# Side-chain replacements in a nanobody designed against a HicB family antitoxin

A helical glycine, whose lack of a side chain leaves room between an alanine and a tyrosine, is the most distinctive residue of this site. The target is a type II toxin-antitoxin system HicB family antitoxin from Lactobacillaceae, and the site spans helices, strands and loops bearing several acidic residues.

Target sequence: MKYLYYALFTENEQGQYEVEFPDFSPHVATFGNNMSDALKMARDALSGYLLVLEDPDDSLPPTTPPGKITIPQNSLLIPIEVDTTLAREREENILVKKR

Starting nanobody: QVQLVESGGGLVQAGGSLRLSCAASGFTSRLSSDAWFRRAPGKEREFVAAIRAYDDYTYYTDSVKGRFTISRDHAKNTVSLQMNSLRPEDTAVYYCARTKVFGSSPRAEYYDYWGQGTRVTVSA

A model of the two together, with the target as the first chain:
Amino acid sequence: MKYLYYALFTENEQGQYEVEFPDFSPHVATFGNNMSDALKMARDALSGYLLVLEDPDDSLPPTTPPGKITIPQNSLLIPIEVDTTLAREREENILVKKR
Amino acid sequence: QVQLVESGGGLVQAGGSLRLSCAASGFTSRLSSDAWFRRAPGKEREFVAAIRAYDDYTYYTDSVKGRFTISRDHAKNTVSLQMNSLRPEDTAVYYCARTKVFGSSPRAEYYDYWGQGTRVTVSA
Repeated sequence: MKYLYYALFTENEQGQYEVEFPDFSPHVATFGNNMSDALKMARDALSGYLLVLEDPDDSLPPTTPPGKITIPQNSLLIPIEVDTTLAREREENILVKKR
Repeated sequence: QVQLVESGGGLVQAGGSLRLSCAASGFTSRLSSDAWFRRAPGKEREFVAAIRAYDDYTYYTDSVKGRFTISRDHAKNTVSLQMNSLRPEDTAVYYCARTKVFGSSPRAEYYDYWGQGTRVTVSA
């Protein structure tokens, strides 16, 4: 299943990008040491969290429209799209290799 | 109630290695992460590394990448930090911490539980 949620990226004094998802606050947070790394970590964290929620018969929150998200002064609002079908297939392949 | 106890600190020469351990007791969850922070004299605590319980995905601050390795032993509920190629700048008290946040954060306030710390001194 494809999902899109908006993430807030905030650069800290060490040059890292801290990532949080308003629709899942405060339960999902990650970071990267640069923007490219932070994007990768954001997709990975969102995918992993969504896989956990789908399994325990949980309902997902609807995506908040970007115009309704409060963006702090030092933050960027970035759309993060993931596909839980692909993420679940990768998880199954990893488990087979780890056997 | 979670308790975290660090061990393995000590004095080591620059270029040497140490392995820190964190023994955890209490609840376990696929949604939690364990991390190592460090505090050098006169500085604030800084993030070092984290490992996510869900799939053992790891995070490192840039200054330790390639030198430090975080790992988890699920059977013993322990988290380790293998520190290689140590430098005097790595001198600090090292703390084990646990959060319920999925993923990880470099911010200490995201961590709910803390150990007492273990001192690492790296001599020139």

All structures and binding effects described here come from computation, not measurement. Numbering is sequential along each chain and follows no antibody scheme. Each round modifies the current lead, the best design so far, and every replacement is in the binder.

## Round 1: D55N

Per the model, D55N probably leaves affinity about unchanged. In CDR2, D55 lies near the like charge of target D44, whereas asparagine hydrogen-bonds to it. Binder R52 and Y54 also gain packing, but these apparent advantages bring no net benefit, and the starting design remains the lead.

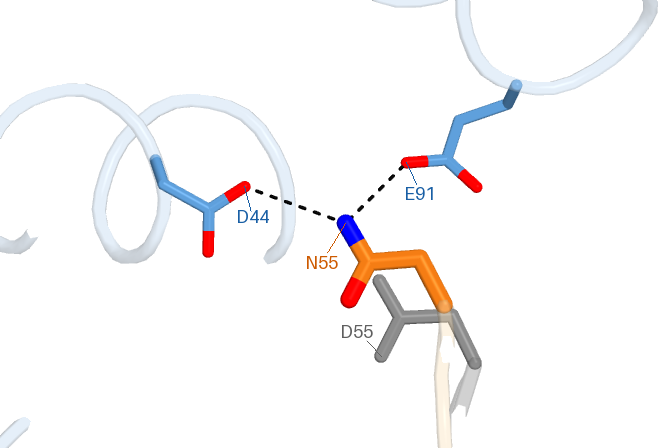
D55N near target D44 and E91, with the old side chain gray, the new one orange and target residues blue. Throughout, dashed lines are the polar contacts of just the one model drawn; the text counts only contacts that most of the models share.

## Round 2: F102T

Variant F102T behaves in the model as a severely compromised binder. F102 in CDR3 pairs its backbone with target H27 and A29 and rests its ring against target A45, G48 and Y49. The threonine variant cannot be placed reliably, perhaps because a short polar side chain cannot cover the surface over the glycine. F102 is retained.

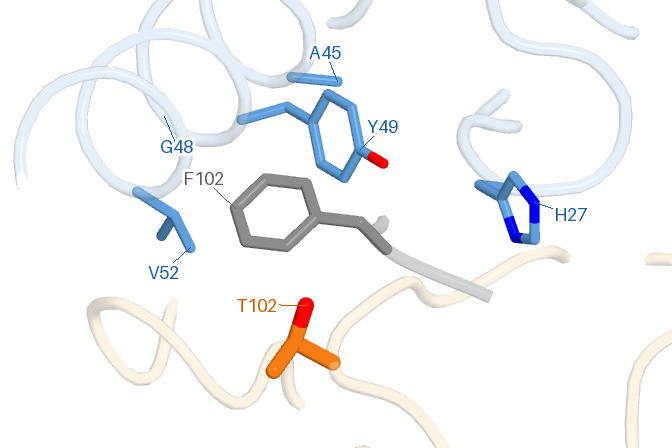
F102T laid onto the earlier pose, with target H27, A45, G48, Y49 and V52.

## Round 3: R107D

Relative to the current lead, R107D is predicted to be roughly neutral for binding. This CDR3 arginine forms a salt bridge with target E18, and aspartate puts a like charge there instead. The tolerance suggests that the bridge contributes little in this design. The replacement is not adopted.

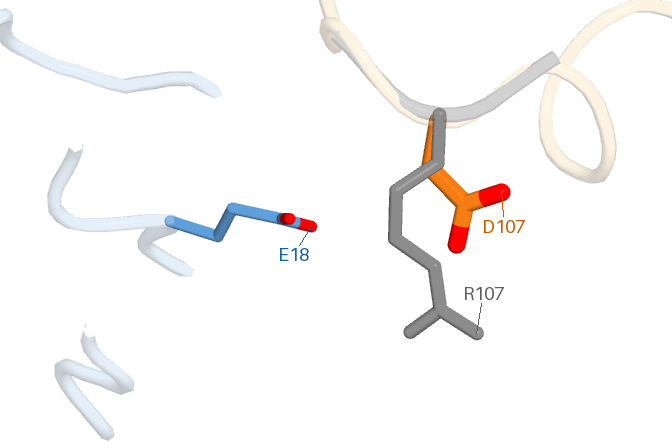
R107D beside target E18.

## Round 4: S105T

For the S105T variant, the modelled interface binds better. The CDR3 serine only grazes target F31, while threonine lightly brushes both A29 and F31. Such faint contacts hardly explain the gain, although a β-branched residue may steady the loop. S105T is carried forward.

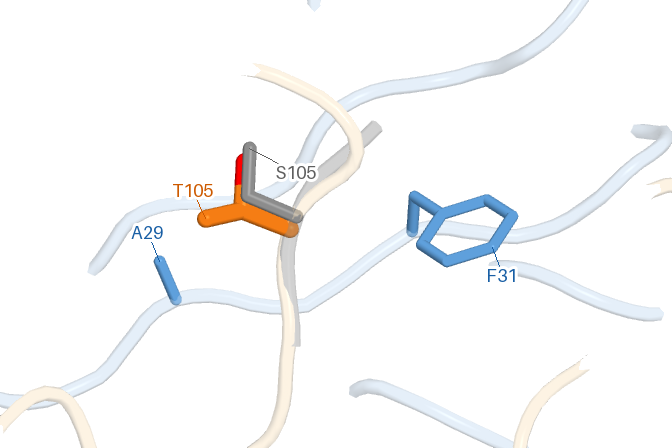
S105T with target A29 and F31.

## Round 5: Y57R

Predicted affinity after Y57R stands above that of the current lead. Arginine preserves the CDR2 tyrosine's packing against target M41 and adds a salt bridge to target D44, so a long chain with a positive tip appears to suit this patch. Elsewhere, binder T61 gains a hydrogen bond to target Q16, and the binder G103 backbone gains one to target T30. Y57R joins the lead.

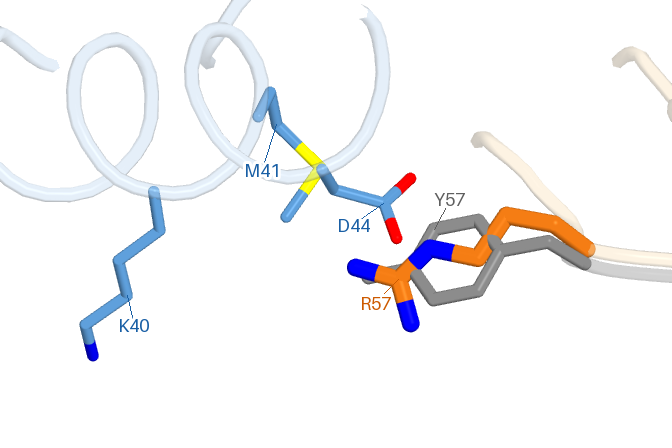
Y57R with target K40, M41 and D44.

## Round 6: G103M/T105F

Per the model, G103M/T105F probably lowers affinity sharply. In CDR3, M103 trades glycine's hydrogen bond for packing against target A29, T30 and A45, while F105 reaches beyond target A29 to E18 and T30. Binder Y60, T61 and S104 lose hydrogen bonds, suggesting that the added bulk shifts the nanobody. Neither replacement can be blamed alone, and both are dropped.

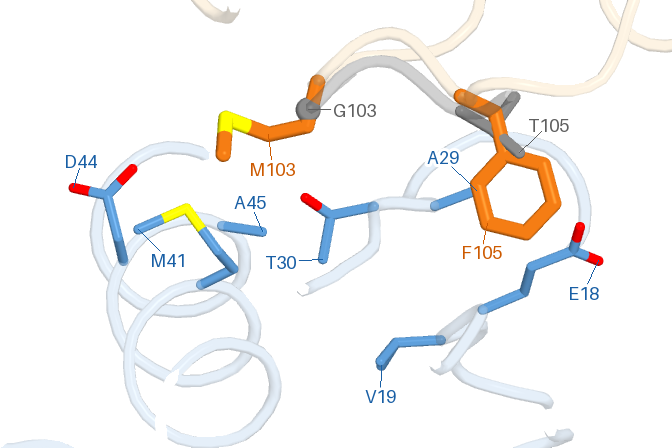
G103M/T105F with target residues including E18, A29, T30 and A45.

## Round 7: Y54N

Variant Y54N is predicted to be a weaker binder. The CDR2 tyrosine lies against target V52, but asparagine finds no lasting contact, and the bond from binder G103 to target T30 disappears. The small amide is probably too short and polar for this spot, and Y54 stays.

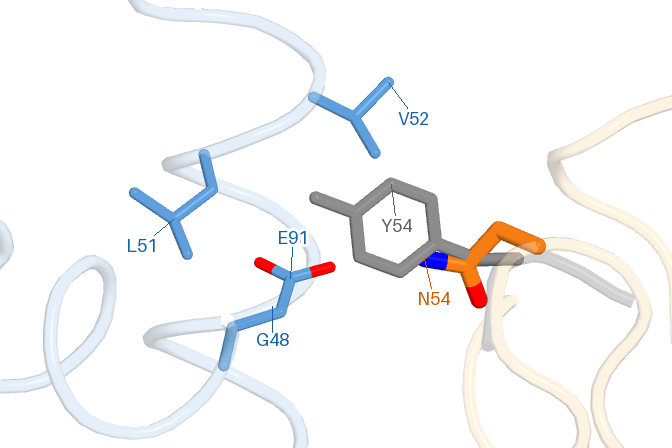
Y54N with target G48, L51, V52 and E91.

## Round 8: R52L

R52L is expected to be highly detrimental to binding. Leucine gives up this CDR2 position's salt bridge to target D44 and makes no stable contact. Binder R57 also loses its packing against target M41, though it gains a hydrogen bond to the D44 backbone. R57 apparently cannot stand in for R52, which is kept.

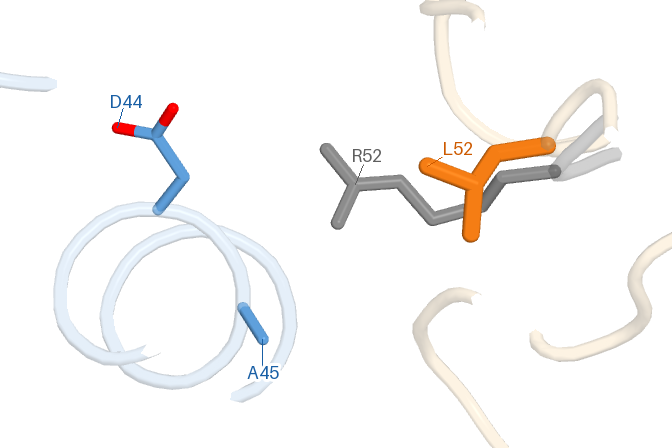
R52L with target D44 and A45.

## Round 9: L31V

For the L31V variant, the computed interface binds about as well as the current lead's. Leucine in CDR1 contacts target Y49 and V52, whereas the shorter valine only just reaches V52. This packing seems dispensable, but the lead is unchanged.

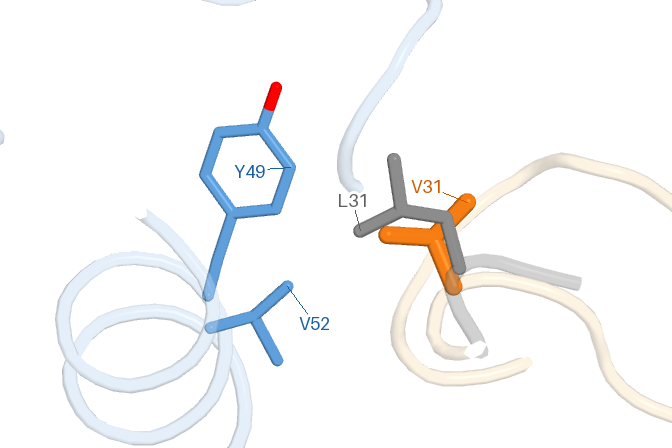
L31V with target Y49 and V52.

## Round 10: K100Q/R107Y

Predicted affinity after K100Q/R107Y falls far below that of the current lead. In the lead's CDR3, K100 skims target H27, and R107 forms salt bridges with target E18 and E20. The variant has no reliable binding geometry to inspect. Removing both positive charges near an acidic surface may matter, but the effects cannot be separated, and the pair is discarded.

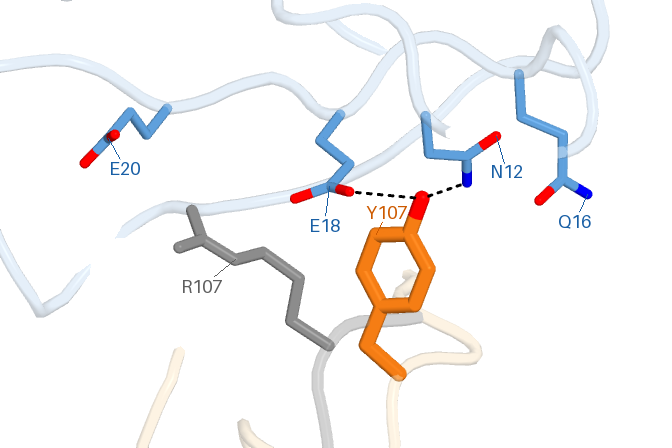
R107Y with target N12, Q16, E18 and E20.

## Round 11: F102Y/R107T

Per the model, F102Y/R107T probably lowers affinity. Y102 keeps the backbone pairing and most of the helix packing but loses target V52. T107 hydrogen-bonds to target E18 in place of the salt bridges. The tyrosine hydroxyl may fit poorly on a nonpolar surface, although either replacement could be responsible. Neither is kept.

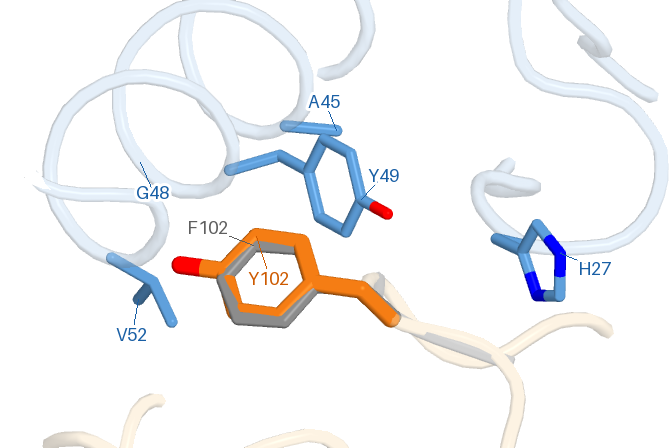
F102Y with target H27, A45, G48, Y49 and V52.

## Round 12: R52K/F102S

Variant R52K/F102S behaves computationally as a much poorer binder. Lysine retains the charge that engages target D44, but serine removes the ring over target G48, and no dependable pose emerges. The resemblance to F102T points to the missing ring without clearing R52K. The lead stands.

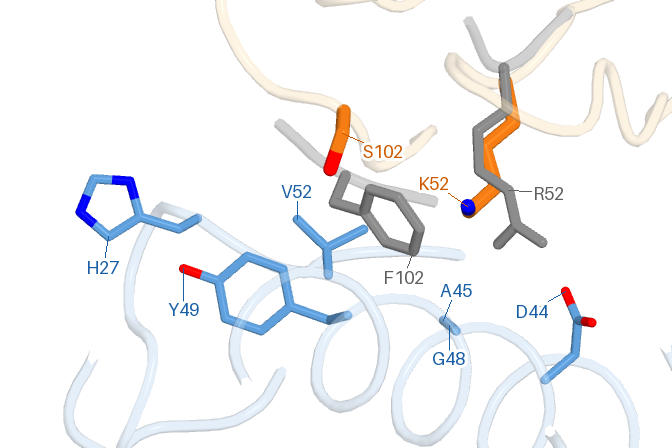
R52K/F102S laid onto the earlier pose, with target residues including D44, A45, G48 and Y49.

## Round 13: V101M

Relative to the current lead, V101M is predicted to be detrimental. Both CDR3 side chains contact target V28 and A29. With methionine, however, binder Y110 loses target E20 and A29, and binder G103 loses its bond to target T30. The longer chain may crowd its own loop, and it is not adopted.

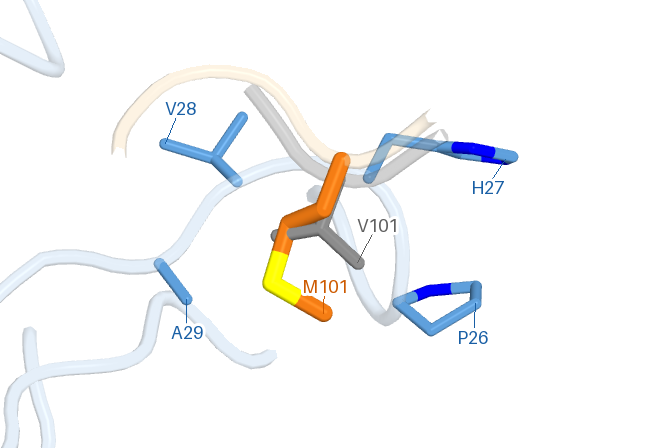
V101M with target P26, H27, V28 and A29.

## Round 14: T105K

For the T105K variant, the modelled interface binds worse. Lysine maintains contact with target A29 and adds a salt bridge to target E20, yet binder T61 and G103 lose hydrogen bonds and binder Y110 leaves A29. Accommodating the long chain seemingly costs more than the bridge returns, and T105 remains.

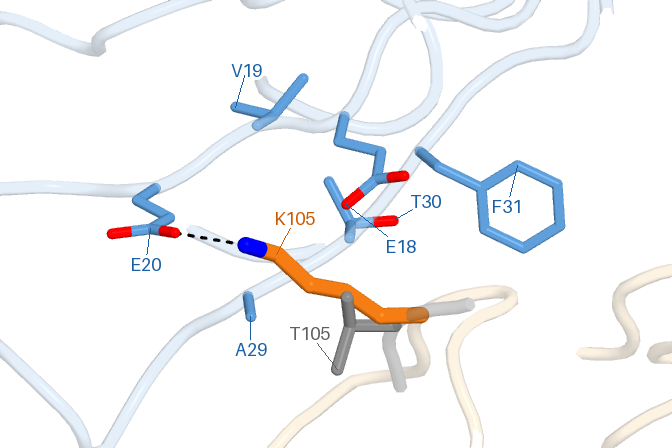
T105K with target residues including E18, E20, A29 and F31.

## Round 15: V101A/S104G

Computed affinity after V101A/S104G stands above that of the current lead. Alanine exchanges valine's packing for light contact with target P26, H27 and A29. The S104 backbone paired with target A29, whereas G104 bonds to target T30, taking over from binder G103. Binder Y110 gains packing against target P26. Smaller residues may let CDR3 settle more comfortably, and both are carried forward without individual credit.

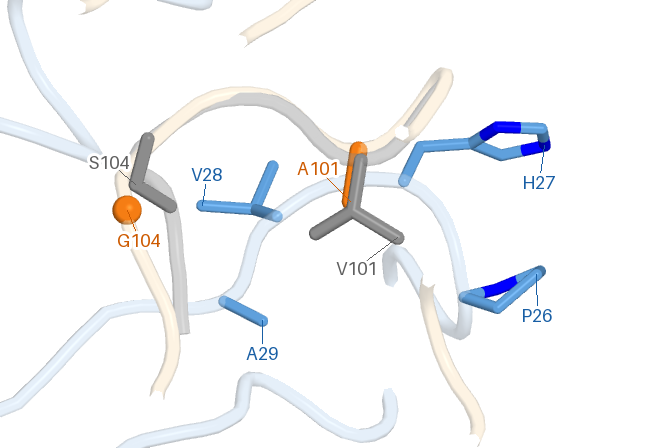
V101A/S104G with target P26, H27, V28 and A29.

## Round 16: D55N

Per the model, D55N probably lowers affinity greatly in this background, unlike in round 1. D55 now has no persistent target contact, while asparagine grazes target D44 and E91, and binder R30 gains contact with target V52. The contacts do not explain the loss. Possibly D55 helps balance binder R52 and the since-acquired R57. The aspartate is retained.

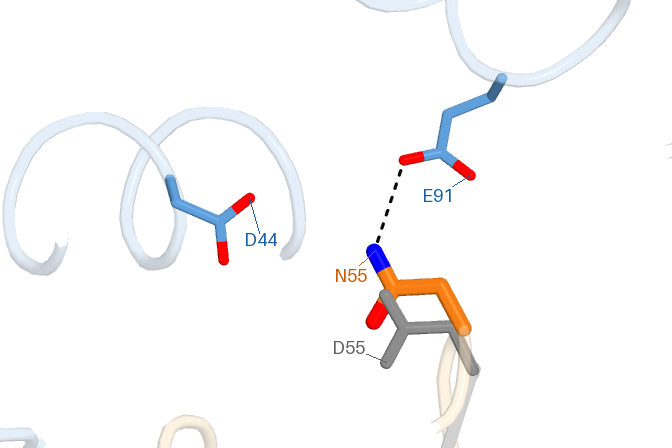
D55N with target D44 and E91.

## What the target wants from a binder

The best design is the round 15 lead, Y57R/V101A/S104G/S105T. It is predicted to bind far better than the starting nanobody, with a confidently modelled interface.

Final sequence: QVQLVESGGGLVQAGGSLRLSCAASGFTSRLSSDAWFRRAPGKEREFVAAIRAYDDRTYYTDSVKGRFTISRDHAKNTVSLQMNSLRPEDTAVYYCARTKAFGGTPRAEYYDYWGQGTRVTVSA

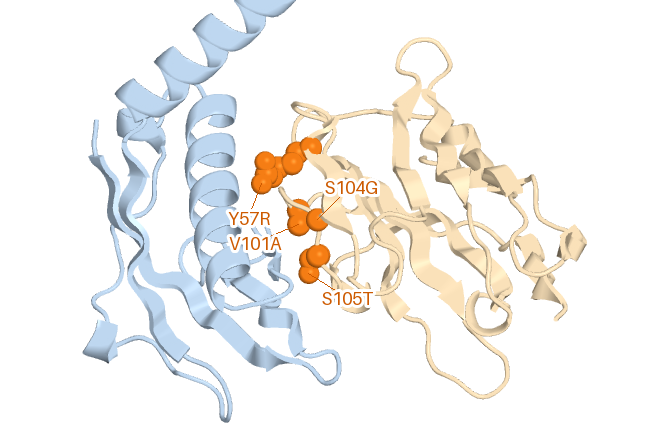
The final complex, with the target pale blue, the binder pale orange and side chains that differ from the start as orange spheres.

The predictions favor phenylalanine at binder position 102, covering target A45, G48, Y49 and V52 while its backbone pairs with target H27 and A29. In CDR2 they favor arginines at 52 and 57 against target D44, tyrosine at 54 against target V52 and, in the final background, aspartate at 55.

Around F102, compact binder residues fare best: alanine at 101 together with glycine at 104, the original glycine at 103, and threonine at 105. Binder position 31 tolerates valine. Position 107 tolerates aspartate in the starting design, although both later paired replacements involving it fare worse.

The predictions argue against small polar residues at 102 or 54, leucine at 52, and long or bulky side chains near F102 in CDR3, even when these add packing or a salt bridge.